Interviewer: The target is the transcriptional regulator MraZ from Eubacteriales: MLIGEYTHNLDAKGRVFMPAKFRDDLGESFIVTKGVGKCLFVFSMDEWNNFAGKLKDLPVSDVAAQSFTRMLFASACECEGDKQGRILLPQRLRDHIGATKETVIIGVMTRAEIWSKEGWAEYNDSAYKDYEETLAKLAELGI

The starting minibinder is: SGVADELEKILEKKKKEYEKNIKEGRKLVKEPKNKEIWRVMAIEVETAINMARFAIRDLKEGKISEKKAAEAVQDLFFYGALLIATLLSLQ

The predicted pose of the binder on its target:
């Protein structure tokens, strides 16, 4: 299970270390694609196949689901870590998150996410402002 | 005012729909590990609802463009798709 938060820098070639704690769960080869918002989603090949399969089961009449599916598949890149455990992020994926140097890589149980440091701080600042309201809503929903 | 009002109507409709799906999905997800995954997914959706709400407010105040506010609502739709795909994956 992917958990935790790690900070790594992009090098001049656009490579970033994948956290050592994530490498066994992701395997040798994995998928990186555009995520929701200003992050990238990182899936093991097994999780990608499972998740992508479930997206295909969403109603074709759901325009948002079809748009999301198109974005995920069109942006998907099969990545493999080098001998040092670095992965090359294509320029289009770095542009999506606005990352030029500092990245934050988090585990979200079934996937990892890659954020720019600035984007992660902005997201967390927004989530923190509503923290107690969010917890109250989750309790109301039985979560 | 017209775009902001339309986005607000869309937001309220989707908020109601997704919160219903969160509540119903909770009843369907049985395994303890999967309940944790569902809880994280629910947090993500609620966060996206709040971010869309803030974007609409900022649009009304002239702080951001209509395009920027519409992008926040689109992100919410993508979290809605992710919510359902996650439920299917956990069954």
């Amino acid at each position: 299970m992917l958990i935790g938060e790690y900070t790594h820098n992009l090098d001049a070639k656009g490579r970033v270390f994948m956290p050592a704690k994530f490498r066994d769960d992701l395997g040798e080869s994995f998928i990186v694609t555009k995520g929701v918002g200003k992050c990238l989603f990182v899936f093991s090949m097994d999780e990608w196949n499972n998740f992508a399969g479930k997206l295909k089961d969403l109603p074709v009449s759901d325009v948002a689901a079809q748009s999301f599916t198109r974005m995920l598949f069109a942006s998907a890149c099969e990545c493999e870590g080098d001998k040092q455990g670095r992965i090359l992020l294509p320029q289009r994926l770095r542009d999506h998150i606005g990352a030029t140097k500092e990245t934050v890589i988090i585990g979200v149980m079934t996937r990892a996410e890659i954020w720019s440091k600035e984007g992660w701080a902005e997201y967390n600042d927004s989530a923190y402002k509503d923290y107690e309201e969010t917890l109250a809503k989750l309790a109301e929903l039985g979560i | 005012s017209g775009v902001a009002d339309e986005l607000e109507k869309i937001l309220e409709k989707k908020k109601k729909e997704y919160e219903k799906n969160i509540k119903e999905g909770r009843k369907l997800v049985k395994e303890p590990k999967n309940k944790e995954i569902w809880r994280v997914m629910a947090i993500e959706v609620e966060t996206a609802i709040n971010m869309a709400r803030f974007a609409i407010r900022d649009l009304k105040e002239g702080k951001i463009s209509e395009k920027k506010a519409a992008e926040a609502v689109q992100d919410l739709f993508f979290y809605g798709a992710l919510l359902i795909a996650t439920l299917l994956s956990l069954q």

Designer: All the complexes here are models, and the binding outcomes are predicted from them, not measured.

Interviewer: What does E61D/L82M do to the binder?

Designer: Binder E61 makes no lasting contact, while L82, on helix 3, rests against target F41 and F51. Predicted binding is stronger, and this becomes the running best. M82 adds target F68, and binder A85 gains target K54 and L55. D61 stays uninvolved, so flexible methionine fitting among aromatic rings is a plausible explanation, though neither swap is isolated.

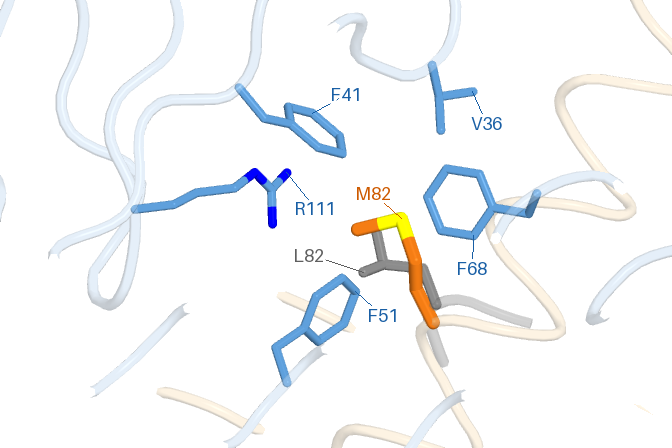
L82M, with the old side chain gray, the new one orange, and target V36, F41, F51, F68 and R111 blue. Here and below, any dashes link polar atoms that lie close in one sampled model; some don't hold up in repeat predictions, and the text doesn't count them.

Interviewer: What about E44W/F78T?

Designer: E44, on helix 2, forms a salt bridge with target R111, near the like-charged E113. Binder F78 nestles among target V36, S67, F68 and M71. The variant is far less likely to bind, by the model, and has no reliable placement. Losing both a charge pair and a large aromatic contact probably costs too much.

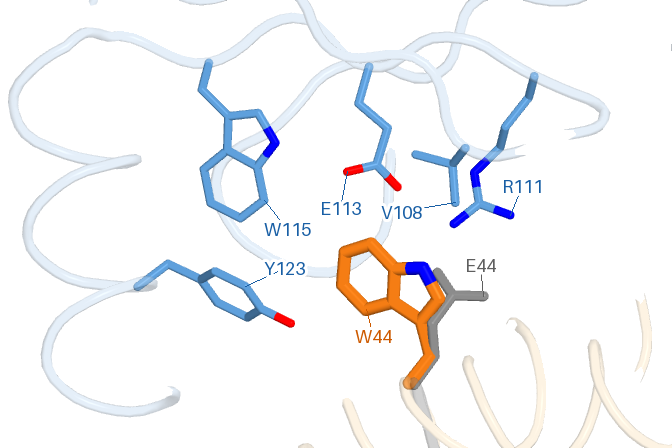
E44W, laid onto the earlier pose, near target R111, E113 and Y123.

Interviewer: And R53I/Y79L?

Designer: R53, on helix 2, pairs with target E133, and Y79, on helix 3, touches target V36. The predicted effect is strongly negative, with no trustworthy complex. Isoleucine cannot form the salt bridge, and leucine may cover V36 less well.

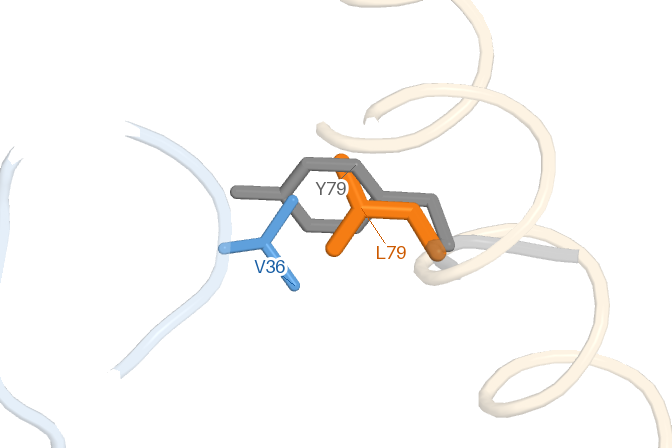
Y79L, overlaid on the earlier pose, beside target V36.

Interviewer: How does F78E/A81V fare?

Designer: On helix 3, F78 occupies the target patch around F68, and A81 touches target A65. The pair badly underperforms in silico, and its position is uncertain. Burying glutamate's charge in a greasy patch is a likely penalty, although valine's share cannot be separated here.

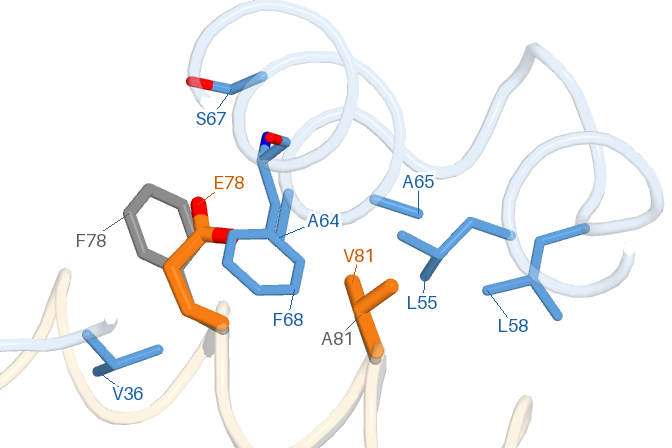
F78E/A81V, laid onto the earlier pose, with target V36, A65, S67 and F68.

Interviewer: What happens with W38F/M51K?

Designer: On helix 2, W38 only grazes target I143, while M51 lies against target Y123. Predicted binding is much weaker, without a dependable arrangement. Lysine may be a poor substitute for a nonpolar contact, and tryptophan might support the binder's own fold.

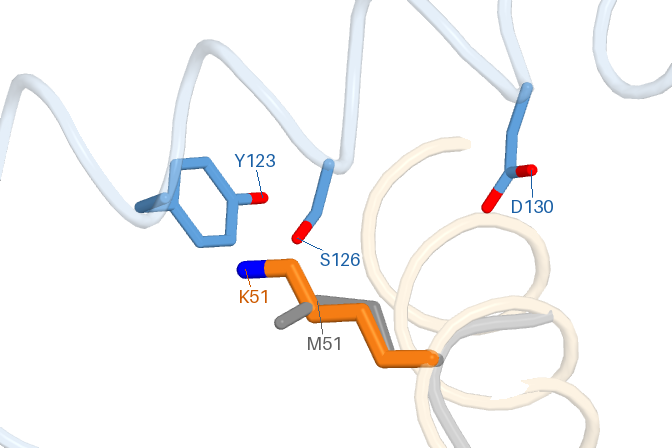
M51K, overlaid on the earlier pose, near target Y123, S126 and D130.

Interviewer: And V40R/N50R?

Designer: Also on helix 2, V40 touches target M109, and N50 contacts target D130 and hydrogen-bonds to T134. This is predicted to be very harmful, and the model cannot place the binder with confidence. Long, charged arginines may not fit where these compact residues sit.

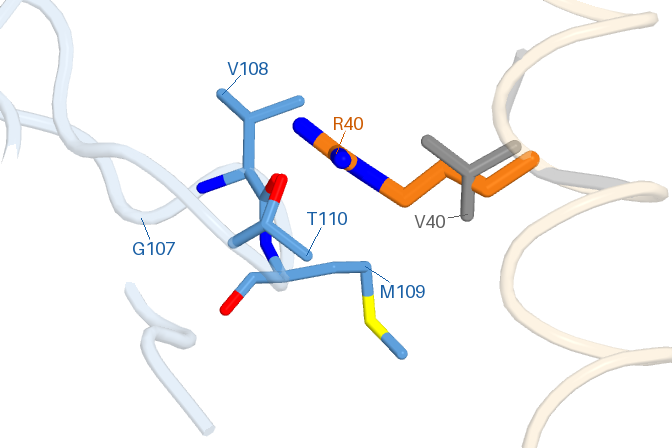
V40R, laid onto the earlier pose, beside target V108, M109 and T110.

Interviewer: What does E46L/F77L do?

Designer: E46, on helix 2, lies against target K137, and F77, on helix 3, against target A64. The variant far outperforms the running best in silico and replaces it. L46 reaches target T134, K137, L138 and L141, while L77 keeps the A64 contact. Leucine plausibly suits this largely nonpolar helix face better than glutamate, though either swap could contribute.

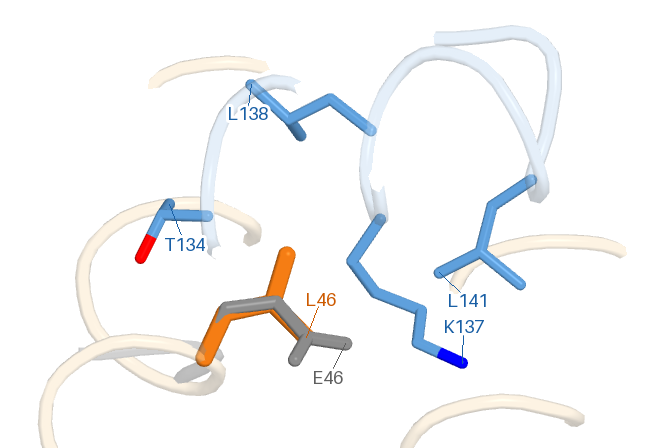
E46L with target T134, K137, L138 and L141.

Interviewer: How about R39A/L88R?

Designer: R39, on helix 2, touches target I143, and L88, on helix 3, touches target K54. Predicted binding is far weaker, with no settled pose. Alanine may give up useful packing, and arginine may be repelled by K54.

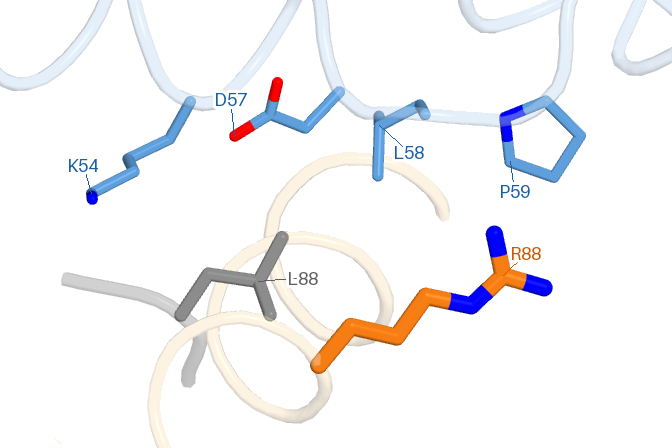
L88R, overlaid on the earlier pose, near target K54, D57 and L58.

Interviewer: And W38K/D75S?

Designer: W38 brushes target I143, and D75, on helix 3, rests against target V36. The predicted effect is sharply negative, and the complex is uncertain. These modest contacts do not explain so large a drop. Both variants replacing W38 suffer, hinting at a structural role, but each carries another swap.

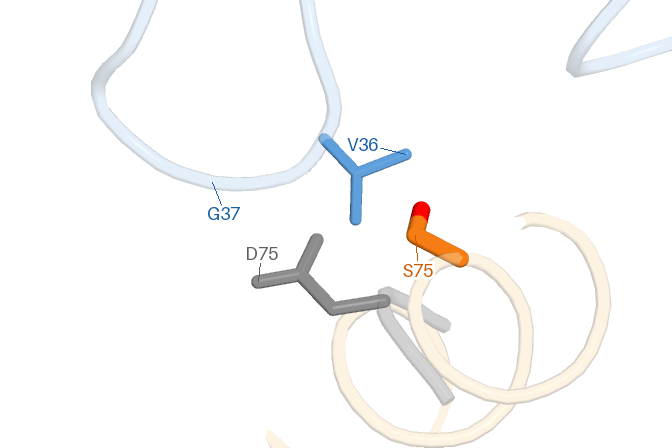
D75S beside target V36 and G37.

Interviewer: What comes of F54N/A81V?

Designer: F54, on helix 2, lies against target K129 and D130, and A81 against target A65. The pair is predicted to be helpful and joins the running best. N54 hydrogen-bonds to target D130, and V81 contacts target A64, A65 and F68, although binder L77 loosens from A64. A polar residue beside charges and fuller nonpolar packing could both help. Since A81V is acceptable here, F78E looks the likelier culprit in F78E/A81V.

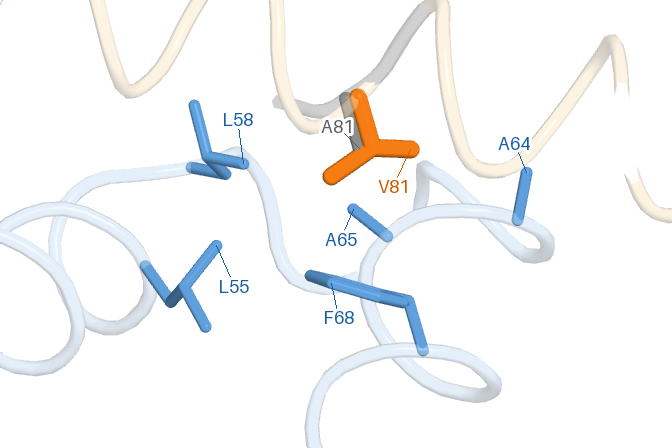
A81V with target A64, A65 and F68.

Interviewer: What about E19Q/I37V?

Designer: E19, on helix 1, forms a salt bridge with target K137 and touches L141. Binder I37, on helix 2, meets target M109 and T110. Predicted binding is about the same, so the running best stays. Both new residues keep their packing partners. The salt bridge disappears, but so does binder K15's close approach to the like-charged K137, perhaps offsetting the loss.

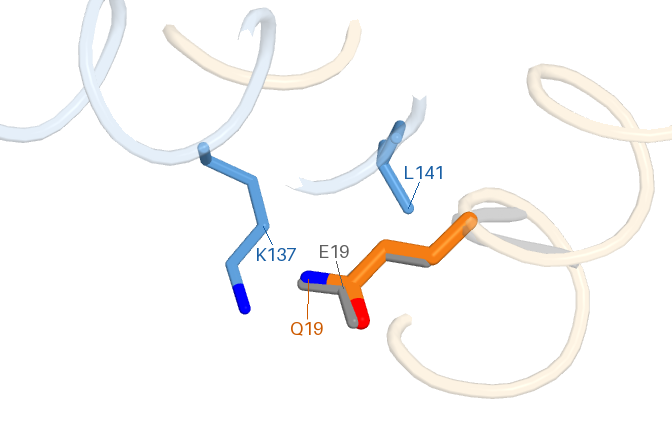
E19Q beside target K137 and L141.

Interviewer: And R26Q/K33Y?

Designer: R26, on helix 1, touches target G142 and I143 and hydrogen-bonds to the G142 backbone. K33, on helix 2, has no stable partner. The swaps are predicted to be harmless, but bring no gain and are not kept. Q26 retains only I143, while Y33 reaches target M1 and M109. The changes may cancel, or both may matter little.

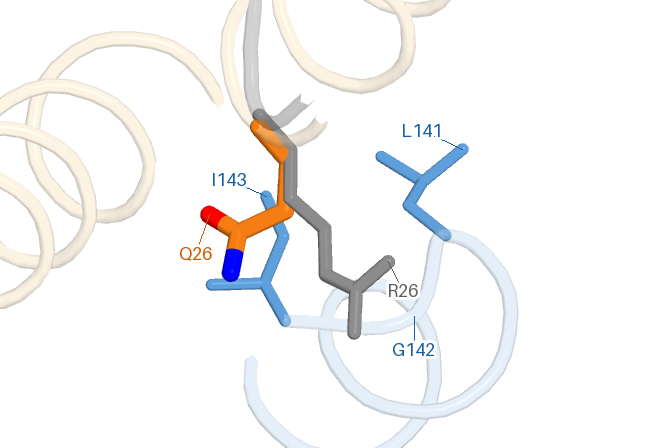
R26Q near target L141, G142 and I143.

Interviewer: How does L77V/S89A compare?

Designer: On helix 3, L77 now only skims target A64, and S89 skims target N50 and K54. The predicted effect is neutral, leaving the running best in place. Both new contacts remain faint, which probably explains the indifference.

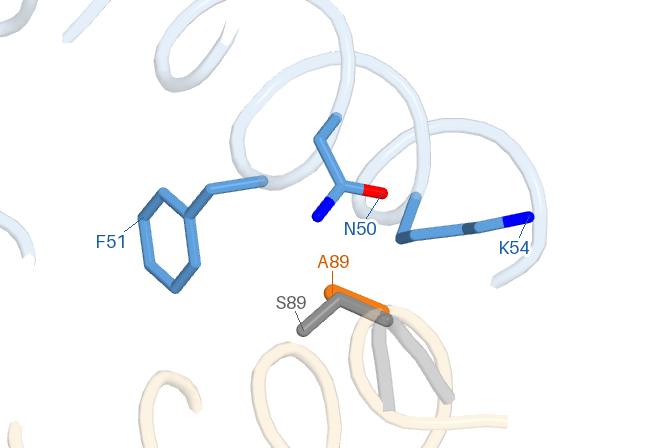
S89A near target N50, F51 and K54.

Interviewer: What happens with E44S/M82W?

Designer: E44 pairs with target R111, and M82 sits among target F41, F51 and F68. The variant is much less likely to bind, by the model. S44 has no lasting contact, while W82 keeps the aromatic partners and adds target V36 and R111. More contacts need not mean a better fit: tryptophan may crowd the site, and the missing salt bridge may matter, as suspected with E44W.

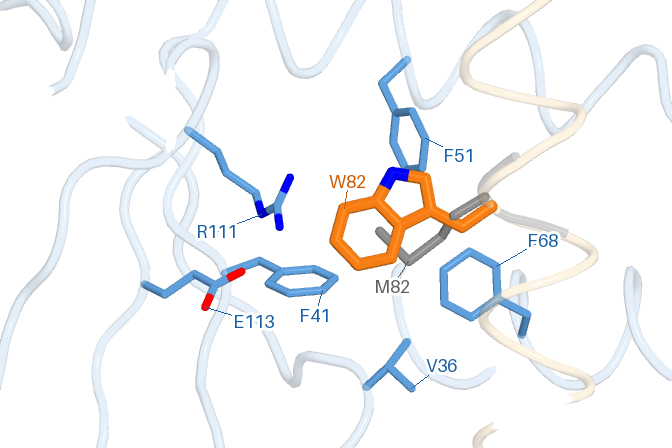
M82W among target V36, F41, F51, F68 and R111.

Interviewer: And R26F/N54H?

Designer: R26 hydrogen-bonds to the target's G142 backbone and touches I143, while N54 hydrogen-bonds to target D130. The variant roughly ties in silico and is not adopted. F26 contacts only I143, and H54 both bonds to and rests against D130. The backbone hydrogen bond again seems dispensable.

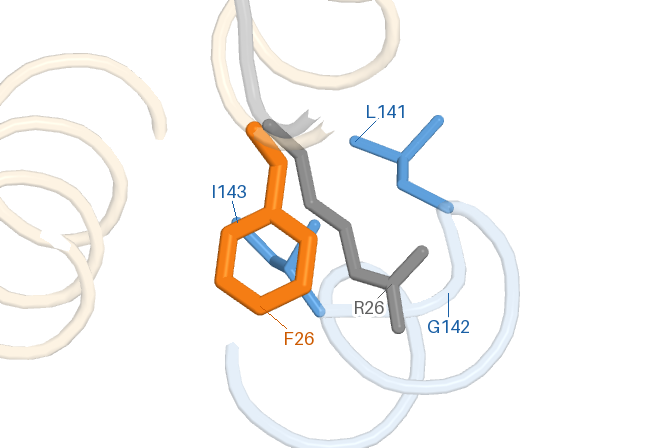
R26F beside target L141, G142 and I143.

Interviewer: What does R39F/S89M do?

Designer: R39 lies along target L138 and I143, and S89 hardly reaches target N50 and K54. Predicted binding is essentially unchanged, so the running best stands. F39 keeps both partners, and M89 engages target N50, F51 and K54. However, binder R26 loses target G142, and M82 loses target F51, so gains may balance losses. Position 39 seems to need bulk more than charge.

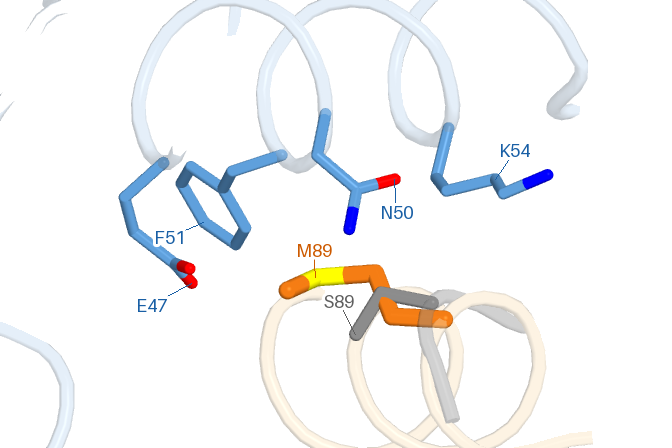
S89M with target E47, N50, F51 and K54.

Interviewer: How about I22M/I84V?

Designer: I22, on helix 1, touches target L141 and I143, and I84, on helix 3, grazes target L58. The predicted effect is neutral, and neither swap is kept. Those contacts persist, and binder A42 gains target I143. Both sites appear to accept similar nonpolar side chains.

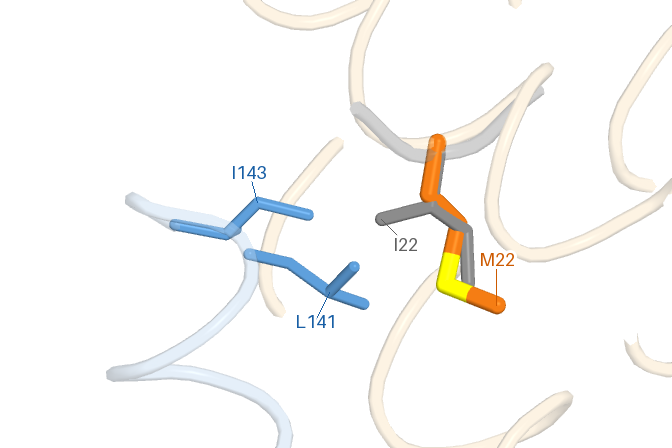
I22M beside target L141 and I143.

Interviewer: Which design is best overall?

Designer: The one carrying E46L/F54N/E61D/F77L/A81V/L82M, with predicted binding far stronger than the start and a confidently modeled interface: SGVADELEKILEKKKKEYEKNIKEGRKLVKEPKNKEIWRVMAIEVLTAINMARNAIRDLKDGKISEKKAAEAVQDLLFYGVMLIATLLSLQ

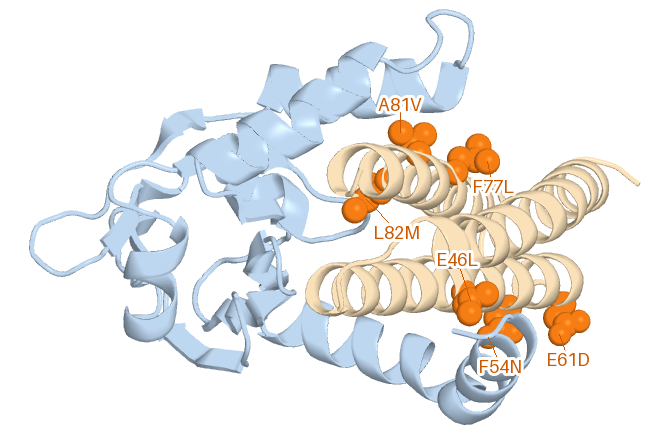
The final complex, target pale blue and binder pale orange, with side chains that differ from the start as orange spheres.

Interviewer: What does this target want from a binder?

Designer: The predictions favor well-sized nonpolar side chains in two regions. On helix 3, binder F78, V81 and M82 cover the target surface around V36, F41, F51 and F68. On helices 1 and 2, I22, L46 and a bulky residue at 39 meet target L138, L141 and I143. Binder V40, M51 and L88 add packing against target M109, Y123 and K54, respectively.

They also favor complementary polar partners: binder E44 for target R111, R53 for target D130 and E133, and asparagine or histidine at 54 for target D130. Binder positions 19, 26, 33, 37, 77, 84 and 89 look tolerant.

Because the swaps come in pairs, the cautions are inferences. The predictions argue against charge at binder positions 40, 51, 78 and 88, a small residue at 78, tryptophan at 82, and giving up W38, E44, N50, R53, D75 or Y79.